Designing an antibody against 2-hydroxy-3-oxopropionate reductase

One arginine stands out at the edge of a largely hydrophobic patch on our target, 2-hydroxy-3-oxopropionate reductase from Enterobacteriaceae. Nobody has measured binding here; every structure and outcome is a computed prediction.

Our target: MKLGFIGLGIMGTPMAINLARAGHQLHVTTIGPVADELLSLGAVSVETARQVTEAADIIFIMVPDTPQVEEVSVG

Our starting antibody Fv: VH: QITLKESGPTLVKPTQTLTLTCTFSGFSLDDDFDIDSWIRQPPGKALEWLALIIGDTYKSNNPSLKSRLTVTKDTSKNQVVLTMTNMDPVDTATYYCARMGDELGLEYWGQGTLVTVSS VL: DIQMTQSPSSLSTSVGDRVTITCRASQGILKNLAWYQQKPGKAPKLLIYEASKLQSGVASRFSGSGSGTDFTFTISSLQPEDVATYFCQQSLISIFTFGQGTKLEIK

Computed backbone of the complex, before any changes:
């Protein structure tokens, strides 16, 4: 089955890996790098949500986890 | 500020096709990842999701309604349209359109329109 | 389909009481769950997204928790204006599903 991920993150990446191991073809877009294991399983990283939705039958909709950037308080 | 309004017939005869239009006002035109949805609610009953469209091309329908549903989007008119074929009295409900916010919840809802299916 | 089951179906409590409503998904949905409030004759209003995050403009007495399959919605101190039906909804995949709703009344 062709699956799309709009966003991945800490919780979404393990799910995507399990689905890729199960033989599903994945197209993913997220902020930041896509896990190397996911790419090695044949997942395709794309830049836009349209590219995901054009390639997939079912879309997983997630908020990507990004490293927390410390906000500087200015006095 | 985003506002949504459903429009279309309020009375439909059995077997007819229902066409409802959701008109959007006060939003930005970044449409590639807009997720717009139709939901209905029979009087006194639970909400039932009908369909969604992501951007203007990806469509997903409630499997229990099969091919009765078609959703389209016309970005030049700021409209999302639901077509539902072969209407039956059990389809009597209030029909809502809604848009998912950036935070992954249906943040914006229309006021709803009651559609009665009766001879 | 991912089925969403709410409990209880209805609830009658007093102003000031703590209210708890649960929602269970038939399979794991991570934190992709929202809670809505619906008053008679009105459209649903988003209260909680991502299982526990409060929507802008929503009173702080509303809260949510959970991950995976089991989710909880709480009103810390019930107010008269909180009389409504509450729905959970999953958005993990591009086929959305709602719980059957919980009617909340003041006795």
């Amino acid at each position: 089955m062709k699956l799309g991920f709009i966003g991945l993150g800490i919780m979404g990446t393990p799910m995507a890996i399990n689905l890729a191991r199960a033989g599903h073809q994945l197209h993913v877009t997220t902020i930041g790098p896509v896990a190397d294991e996911l790419l090695s399983l044949g997942a395709v990283s794309v830049e836009t949500a349209r590219q995901v939705t054009e390639a997939a039958d079912i879309i997983f909709i997630m908020v990507p986890d990004t490293p927390q950037v410390e906000e500087v308080s200015v006095g | 500020q985003i506002t949504l309004k459903e429009s279309g017939p309020t009375l439909v005869k059995p077997t007819q096709t229902l066409t409802l239009t959701c008109t959007f006002s006060g939003f930005s035109l970044d449409d590639d990842f807009d997720i717009d949805s139709w939901i209905r609610q029979p009087p006194g009953k639970a909400l039932e999701w009908l369909a969604l469209i992501i951007g203007d091309t990806y469509k997903s329908n409630n499997p229990s309604l099969k091919s009765r549903l078609t959703v389209t989007k016309d970005t030049s008119k700021n409209q999302v349209v639901l077509t539902m074929t072969n209407m039956d009295p059990v389809d009597t409900a209030t029909y809502y359109c809604a848009r998912m916010g950036d935070e992954l919840g249906l943040e914006y809802w229309g006021q709803g329109t009651l559609v009665t299916v009766s001879s | 389909d991912i089925q969403m089951t709410q409990s209880p179906s209805s609830l009658s409590t007093s102003v000031g009481d703590r209210v708890t409503i649960t929602c269970r998904a038939s399979q794991g949905i991570l934190k992709n769950l929202a809670w809505y409030q619906q008053k008679p004759g009105k459209a649903p209003k988003l209260l909680i997204y991502e299982a526990s995050k409060l929507q802008s403009g929503v009173a702080s007495r509303f809260s949510g928790s959970g991950s995976g399959t089991d989710f909880t919605f709480t009103i810390s101190s019930l107010q008269p204006e909180d009389v409504a039906t509450y729905f959970c909804q999953q958005s993990l995949i591009s086929i959305f599903t709602f719980g059957q709703g919980t009617k909340l009344e003041i006795k």

Numbering is sequential along each chain, not by an antibody scheme. I label antibody residues heavy or light; the rest, like that arginine, Arg50, are the target's. Each trial edits the baseline, our best design so far.

1. We begin with light p.Leu92Asn and p.Phe96Leu in CDR-L3. The leucine touches Met15, Phe60 and Met62 and bonds backbone to backbone with Ile61, which the phenylalanine also contacts. The short version: much worse predicted binding. No reliable pose emerges, perhaps because too much hydrophobic surface is lost.

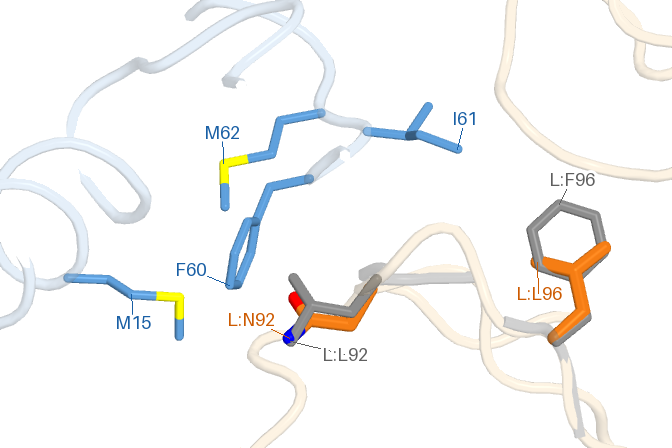
Light p.Leu92Asn and p.Phe96Leu overlaid on the baseline pose, with old side chains gray, new ones orange, and target Met15 and Phe60 to Met62 blue. Dashes in these pictures mark polar contacts in a single prediction; a bond that most other predictions lack is treated as absent in the text.

2. Heavy p.Leu104Gly removes a CDR-H3 side chain resting on Met62 and Val63. The edit appears beneficial to predicted binding, and we keep it. Glycine makes no lasting contact, and light Asn32 loses its hydrogen bond to Ile61, so the contacts don't explain the gain.

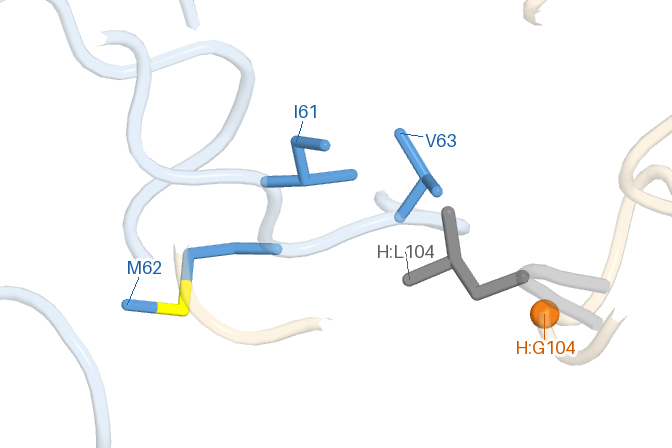
Heavy p.Leu104Gly beside Ile61, Met62 and Val63.

3. Next come heavy p.Gly55Leu and p.Tyr58Phe in CDR-H2, with light p.Ile93Thr. The glycine has no steady partner, the tyrosine touches Thr53 and Ile59 and hydrogen-bonds to Asp57's backbone, and the isoleucine meets Ile58 and Phe60. Given these edits, we would expect improved binding, and all three stay. Heavy Leu55 reaches Arg50, heavy Phe58 covers Thr53 and Asp57 to Ile59, and heavy Thr57 gains a hydrogen bond to Thr53. Light Thr93 keeps both partners. Broader CDR-H2 contact may help, though no edit is isolated.

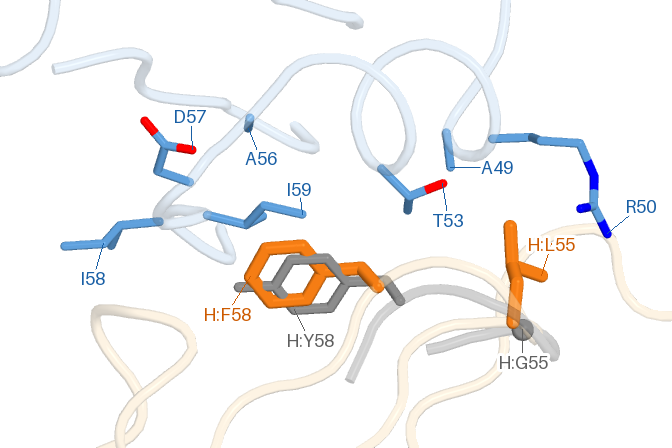
Heavy p.Tyr58Phe and p.Gly55Leu with Arg50, Thr53 and Asp57 to Ile59.

4. Heavy p.Asp32Asn changes a CDR-H1 residue currently without steady contacts, while heavy p.Thr57Leu replaces the threonine bonded to Thr53. Predicted affinity is flagged sharply down. The asparagine stays unengaged, and the leucine lies against Thr53 and Glu54. Losing the threonine's hydroxyl is a plausible cost.

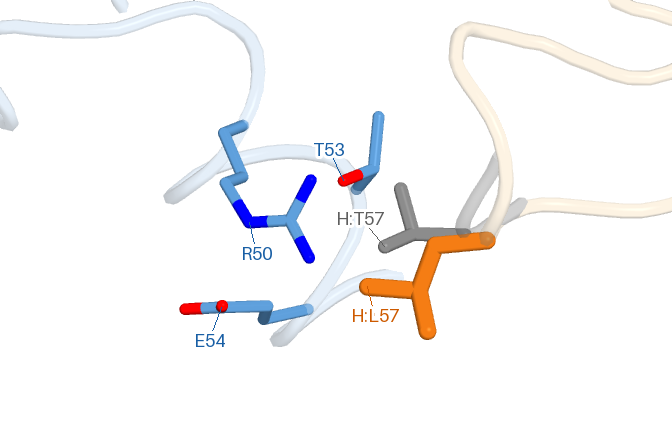
Heavy p.Thr57Leu near Arg50, Thr53 and Glu54.

5. Now take heavy p.Phe58Val and light p.Thr93Asp, at positions that together cover Thr53 and Asp57 to Phe60. As for the consequences, modelled binding worsens greatly. The antibody sits differently, its valine grazing Ile17 and Ala35, its aspartate Ile10 and Pro33. Losing a ring while adding charge beside hydrophobic residues probably undermines the original fit.

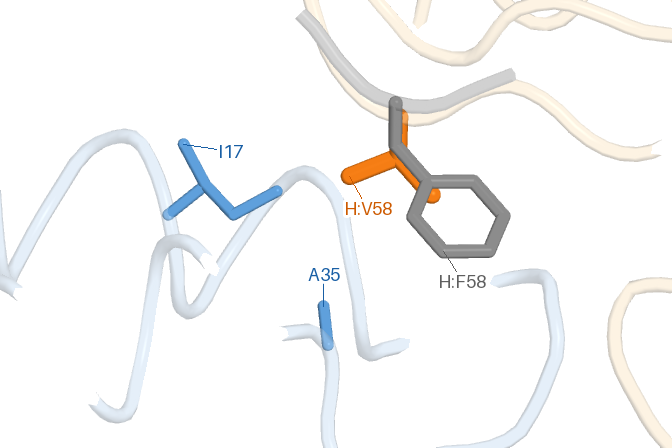
Heavy p.Phe58Val near Ile17 and Ala35, with the baseline overlaid on the variant's pose.

6. Here we examine heavy p.Asp56Phe, which replaces Arg50's salt-bridge partner. Predicted binding is greatly diminished. The ring leans on Arg50 but cannot balance its charge, the likely problem. Heavy Thr57 also loses its bond to Thr53, and light Glu50 its contact with Pro64.

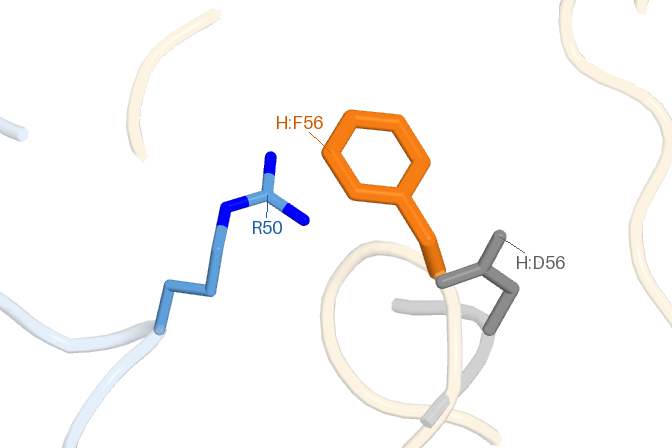
Heavy p.Asp56Phe beside Arg50.

7. Light p.Leu30His alters a CDR-L1 leucine nestled among Met11, Met15 and Met62. In short, predicted binding is far weaker. Histidine keeps only the first two, while light Glu50 leaves Pro64 and lies near the similarly charged Asp65. A polar ring probably suits these oily methionines poorly.

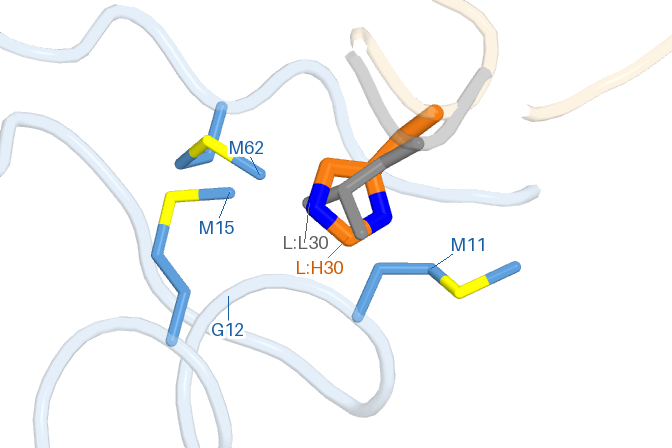
Light p.Leu30His among Met11, Met15 and Met62.

8. Light p.Leu30Ile swaps that same leucine among the three methionines for its isomer. This appears detrimental to computed binding. Met62 again drops away, as does light Glu50's contact with Pro64, although light Asn32 regains its bond to Ile61. Shape seems to matter alongside hydrophobicity, since isoleucine branches closer to the backbone.

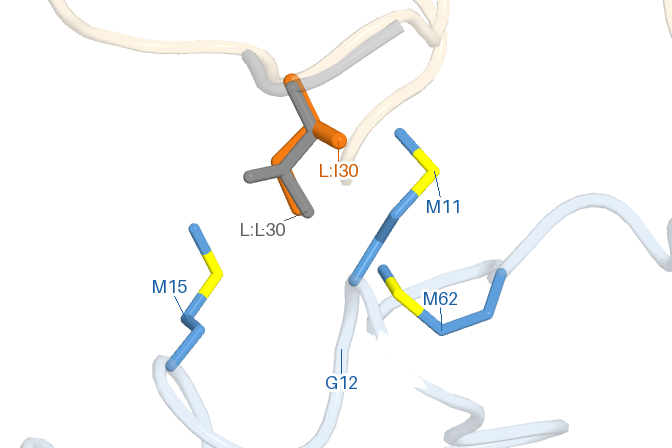
Light p.Leu30Ile among Met11, Met15 and Met62.

9. This trial combines heavy p.Phe58Leu and p.Gly104Thr with light p.Thr93Ser. The ring covers Thr53 and Asp57 to Ile59, the glycine grazes Val63, and the threonine meets Ile58 and Phe60. We would expect much diminished binding. Both leucine and serine miss Ile58, while heavy Thr104 only brushes Ile61 and Val63, and light Phe96 loses Ile61. Thinner packing along this strand may be responsible.

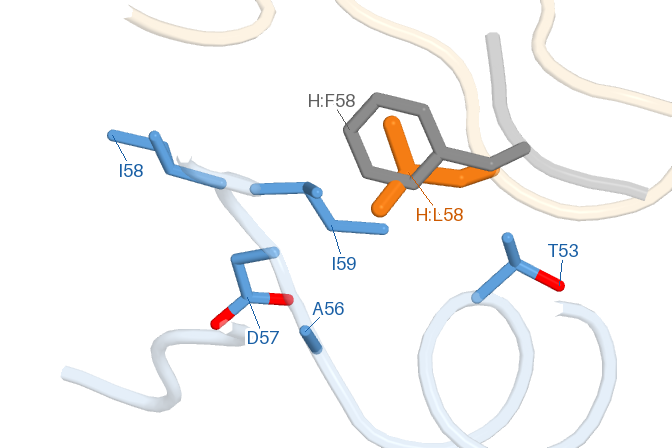
Heavy p.Phe58Leu with Thr53 and Ala56 to Ile59.

10. Heavy p.Phe33Ile arrives with light p.Thr93Tyr and p.Ser94Met. The phenylalanine touches Ile6, Ala49 and Val63, the threonine touches Ile58 and Phe60, and the serine hydrogen-bonds to Ile59's backbone. Predicted affinity points steeply down. No dependable pose results; the larger CDR-L3 side chains may crowd the strand.

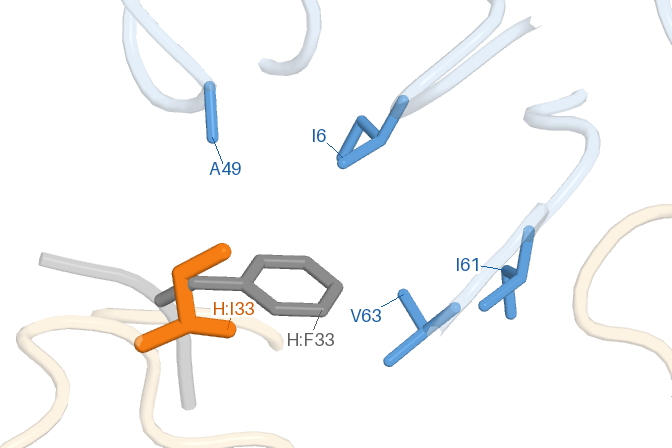
Heavy p.Phe33Ile overlaid on the baseline pose, near Ile6, Ala49 and Val63.

11. Consider heavy p.Asp32Ala and p.Ile54Arg with light p.Glu50Ala. The aspartate is unengaged, the isoleucine rests on Thr53 and Ile59, and the CDR-L2 glutamate meets Pro64. The predicted consequence is that binding worsens severely. The antibody's placement becomes uncertain, possibly because arginine brings positive charge to a hydrophobic spot near Arg50.

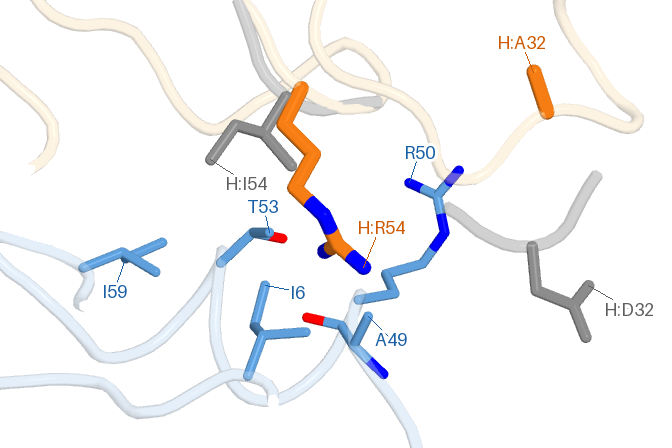
Heavy p.Ile54Arg and p.Asp32Ala overlaid on the baseline pose, near Arg50, Thr53 and Ile59.

12. Here we examine heavy p.Phe33Leu and p.Glu103Tyr with light p.Leu92Ile. The phenylalanine contacts Ile6, Ala49 and Val63, the glutamate skims Val63 and Pro64, and the leucine touches Met15 and Phe60 while bonding to Ile61. Predicted binding is essentially unaffected, so the baseline stands. Heavy Leu33 keeps only Ile6, heavy Tyr103 rests on Pro64, and light Ile92 shifts to Met62 with its backbone bond intact. Gains and losses may cancel.

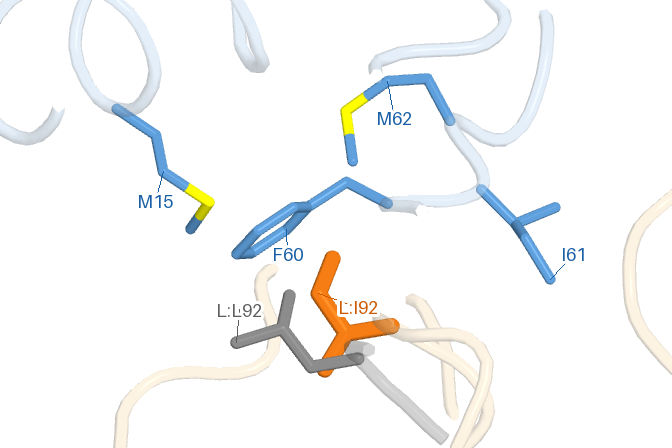
Light p.Leu92Ile with Met15 and Phe60 to Met62.

13. Heavy p.Thr57Glu and light p.Ser94Pro replace the hydrogen-bond partners of Thr53 and Ile59, respectively. Briefly, binding is expected to be far worse. There is no trustworthy pose to inspect, but proline lacks both a hydroxyl and a backbone NH, which could break the pairing with Ile59.

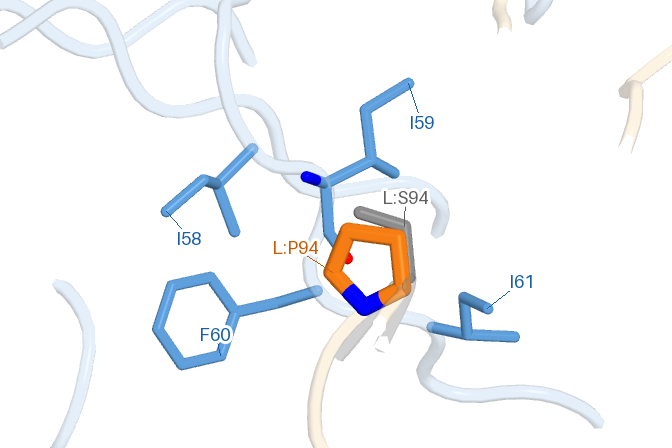
Light p.Ser94Pro overlaid on the baseline pose, along Ile58 to Ile61.

14. Heavy p.Leu55Phe and light p.Leu92Tyr replace one leucine against Arg50 and another against Met15, Phe60 and Ile61's backbone. The pair appears highly detrimental to modelled binding. The complex cannot be placed with confidence; either ring might be too bulky.

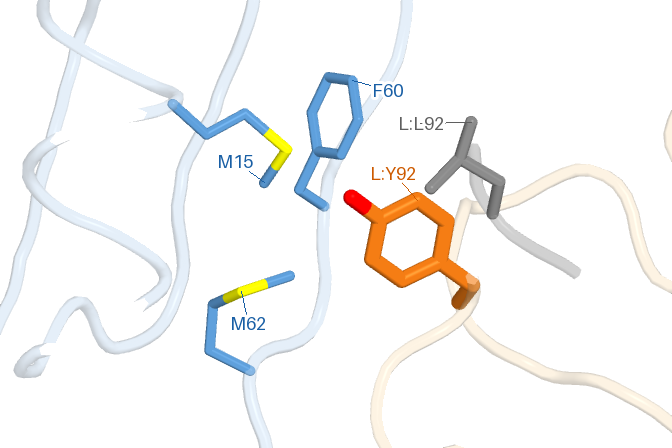
Light p.Leu92Tyr overlaid on the baseline pose, near Met15, Phe60 and Met62.

15. Heavy p.Phe58Leu returns with light p.Ser91Trp and p.Leu92Phe. The phenylalanine covers Thr53 and Asp57 to Ile59, the serine brushes Ile61, and the leucine meets Met15, Phe60 and Ile61's backbone. Given these edits, expected binding is much diminished. Light Trp91 reaches Val63 and light Phe92 adds Met62, but heavy Leu58 loses Asp57 and Ile58, and light Thr93 also releases Ile58. Uncovering Ile58 may outweigh the additions.

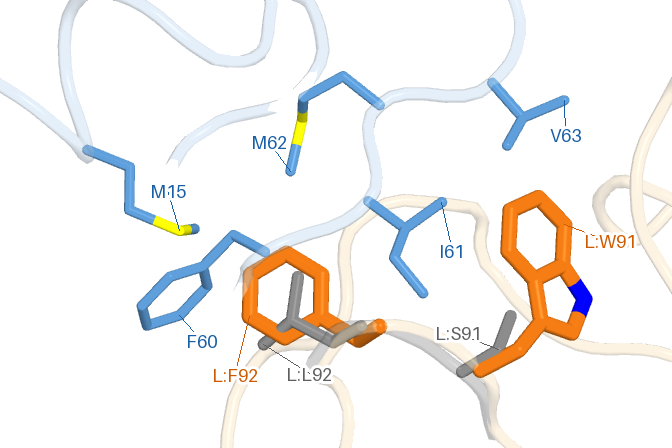
Light p.Leu92Phe and p.Ser91Trp with Met15 and Phe60 to Val63.

16. Heavy p.Phe33Leu returns with light p.Asn32Thr. The ring touches Ile6, Ala49 and Val63, while the asparagine skims Ile61 and Met62. Predicted affinity is flagged up, and we keep both edits. The leucine retains only Ile6 and the threonine skims the same pair, so the contacts offer no explanation, and neither edit can take sole credit.

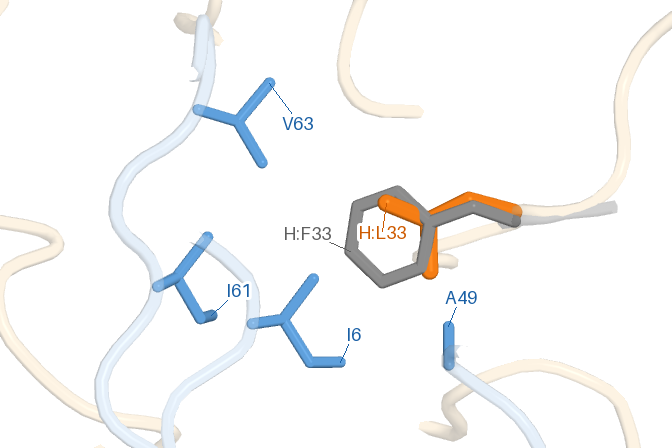
Heavy p.Phe33Leu near Ile6, Ala49 and Val63.

That gives us the best design, with a confidently modelled interface and far better predicted binding than the start. It carries heavy p.Phe33Leu, p.Gly55Leu, p.Tyr58Phe and p.Leu104Gly, plus light p.Asn32Thr and p.Ile93Thr.

Its sequence: VH: QITLKESGPTLVKPTQTLTLTCTFSGFSLDDDLDIDSWIRQPPGKALEWLALIILDTFKSNNPSLKSRLTVTKDTSKNQVVLTMTNMDPVDTATYYCARMGDEGGLEYWGQGTLVTVSS VL: DIQMTQSPSSLSTSVGDRVTITCRASQGILKTLAWYQQKPGKAPKLLIYEASKLQSGVASRFSGSGSGTDFTFTISSLQPEDVATYFCQQSLTSIFTFGQGTKLEIK

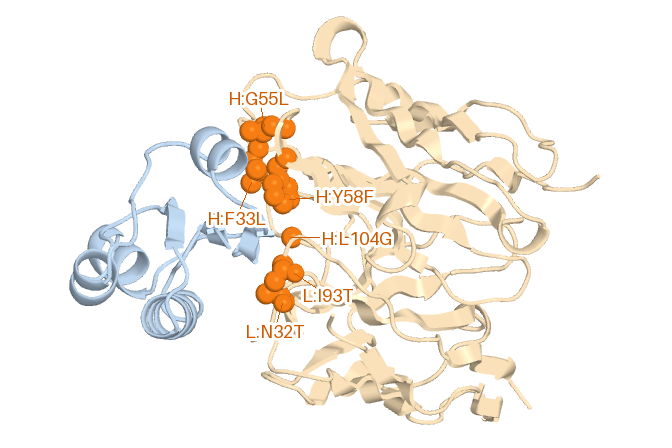
The final complex, with the target pale blue, the antibody pale orange and side chains changed from the start as orange spheres.

So what does this target want? Along its Ile58 to Ile61 strand, the predictions favor backbone pairing through light Leu92 and Ser94, with packing from heavy Ile35, Ile54 and Phe58 and light Thr93 and Phe96. At the helix, they favor acidic heavy Asp56 and aliphatic heavy Leu55 against Arg50, and heavy Thr57's hydrogen bond to Thr53. Single edits support light Leu30 among the methionines and glycine over leucine at heavy 104.

The predictions disfavor losing the salt bridge or light Leu30's reach to Met62. With less certainty, because these edits came in groups, they also disfavor shrinking heavy Phe58, placing charge against the hydrophobic strand, and putting proline or bulk at light 94.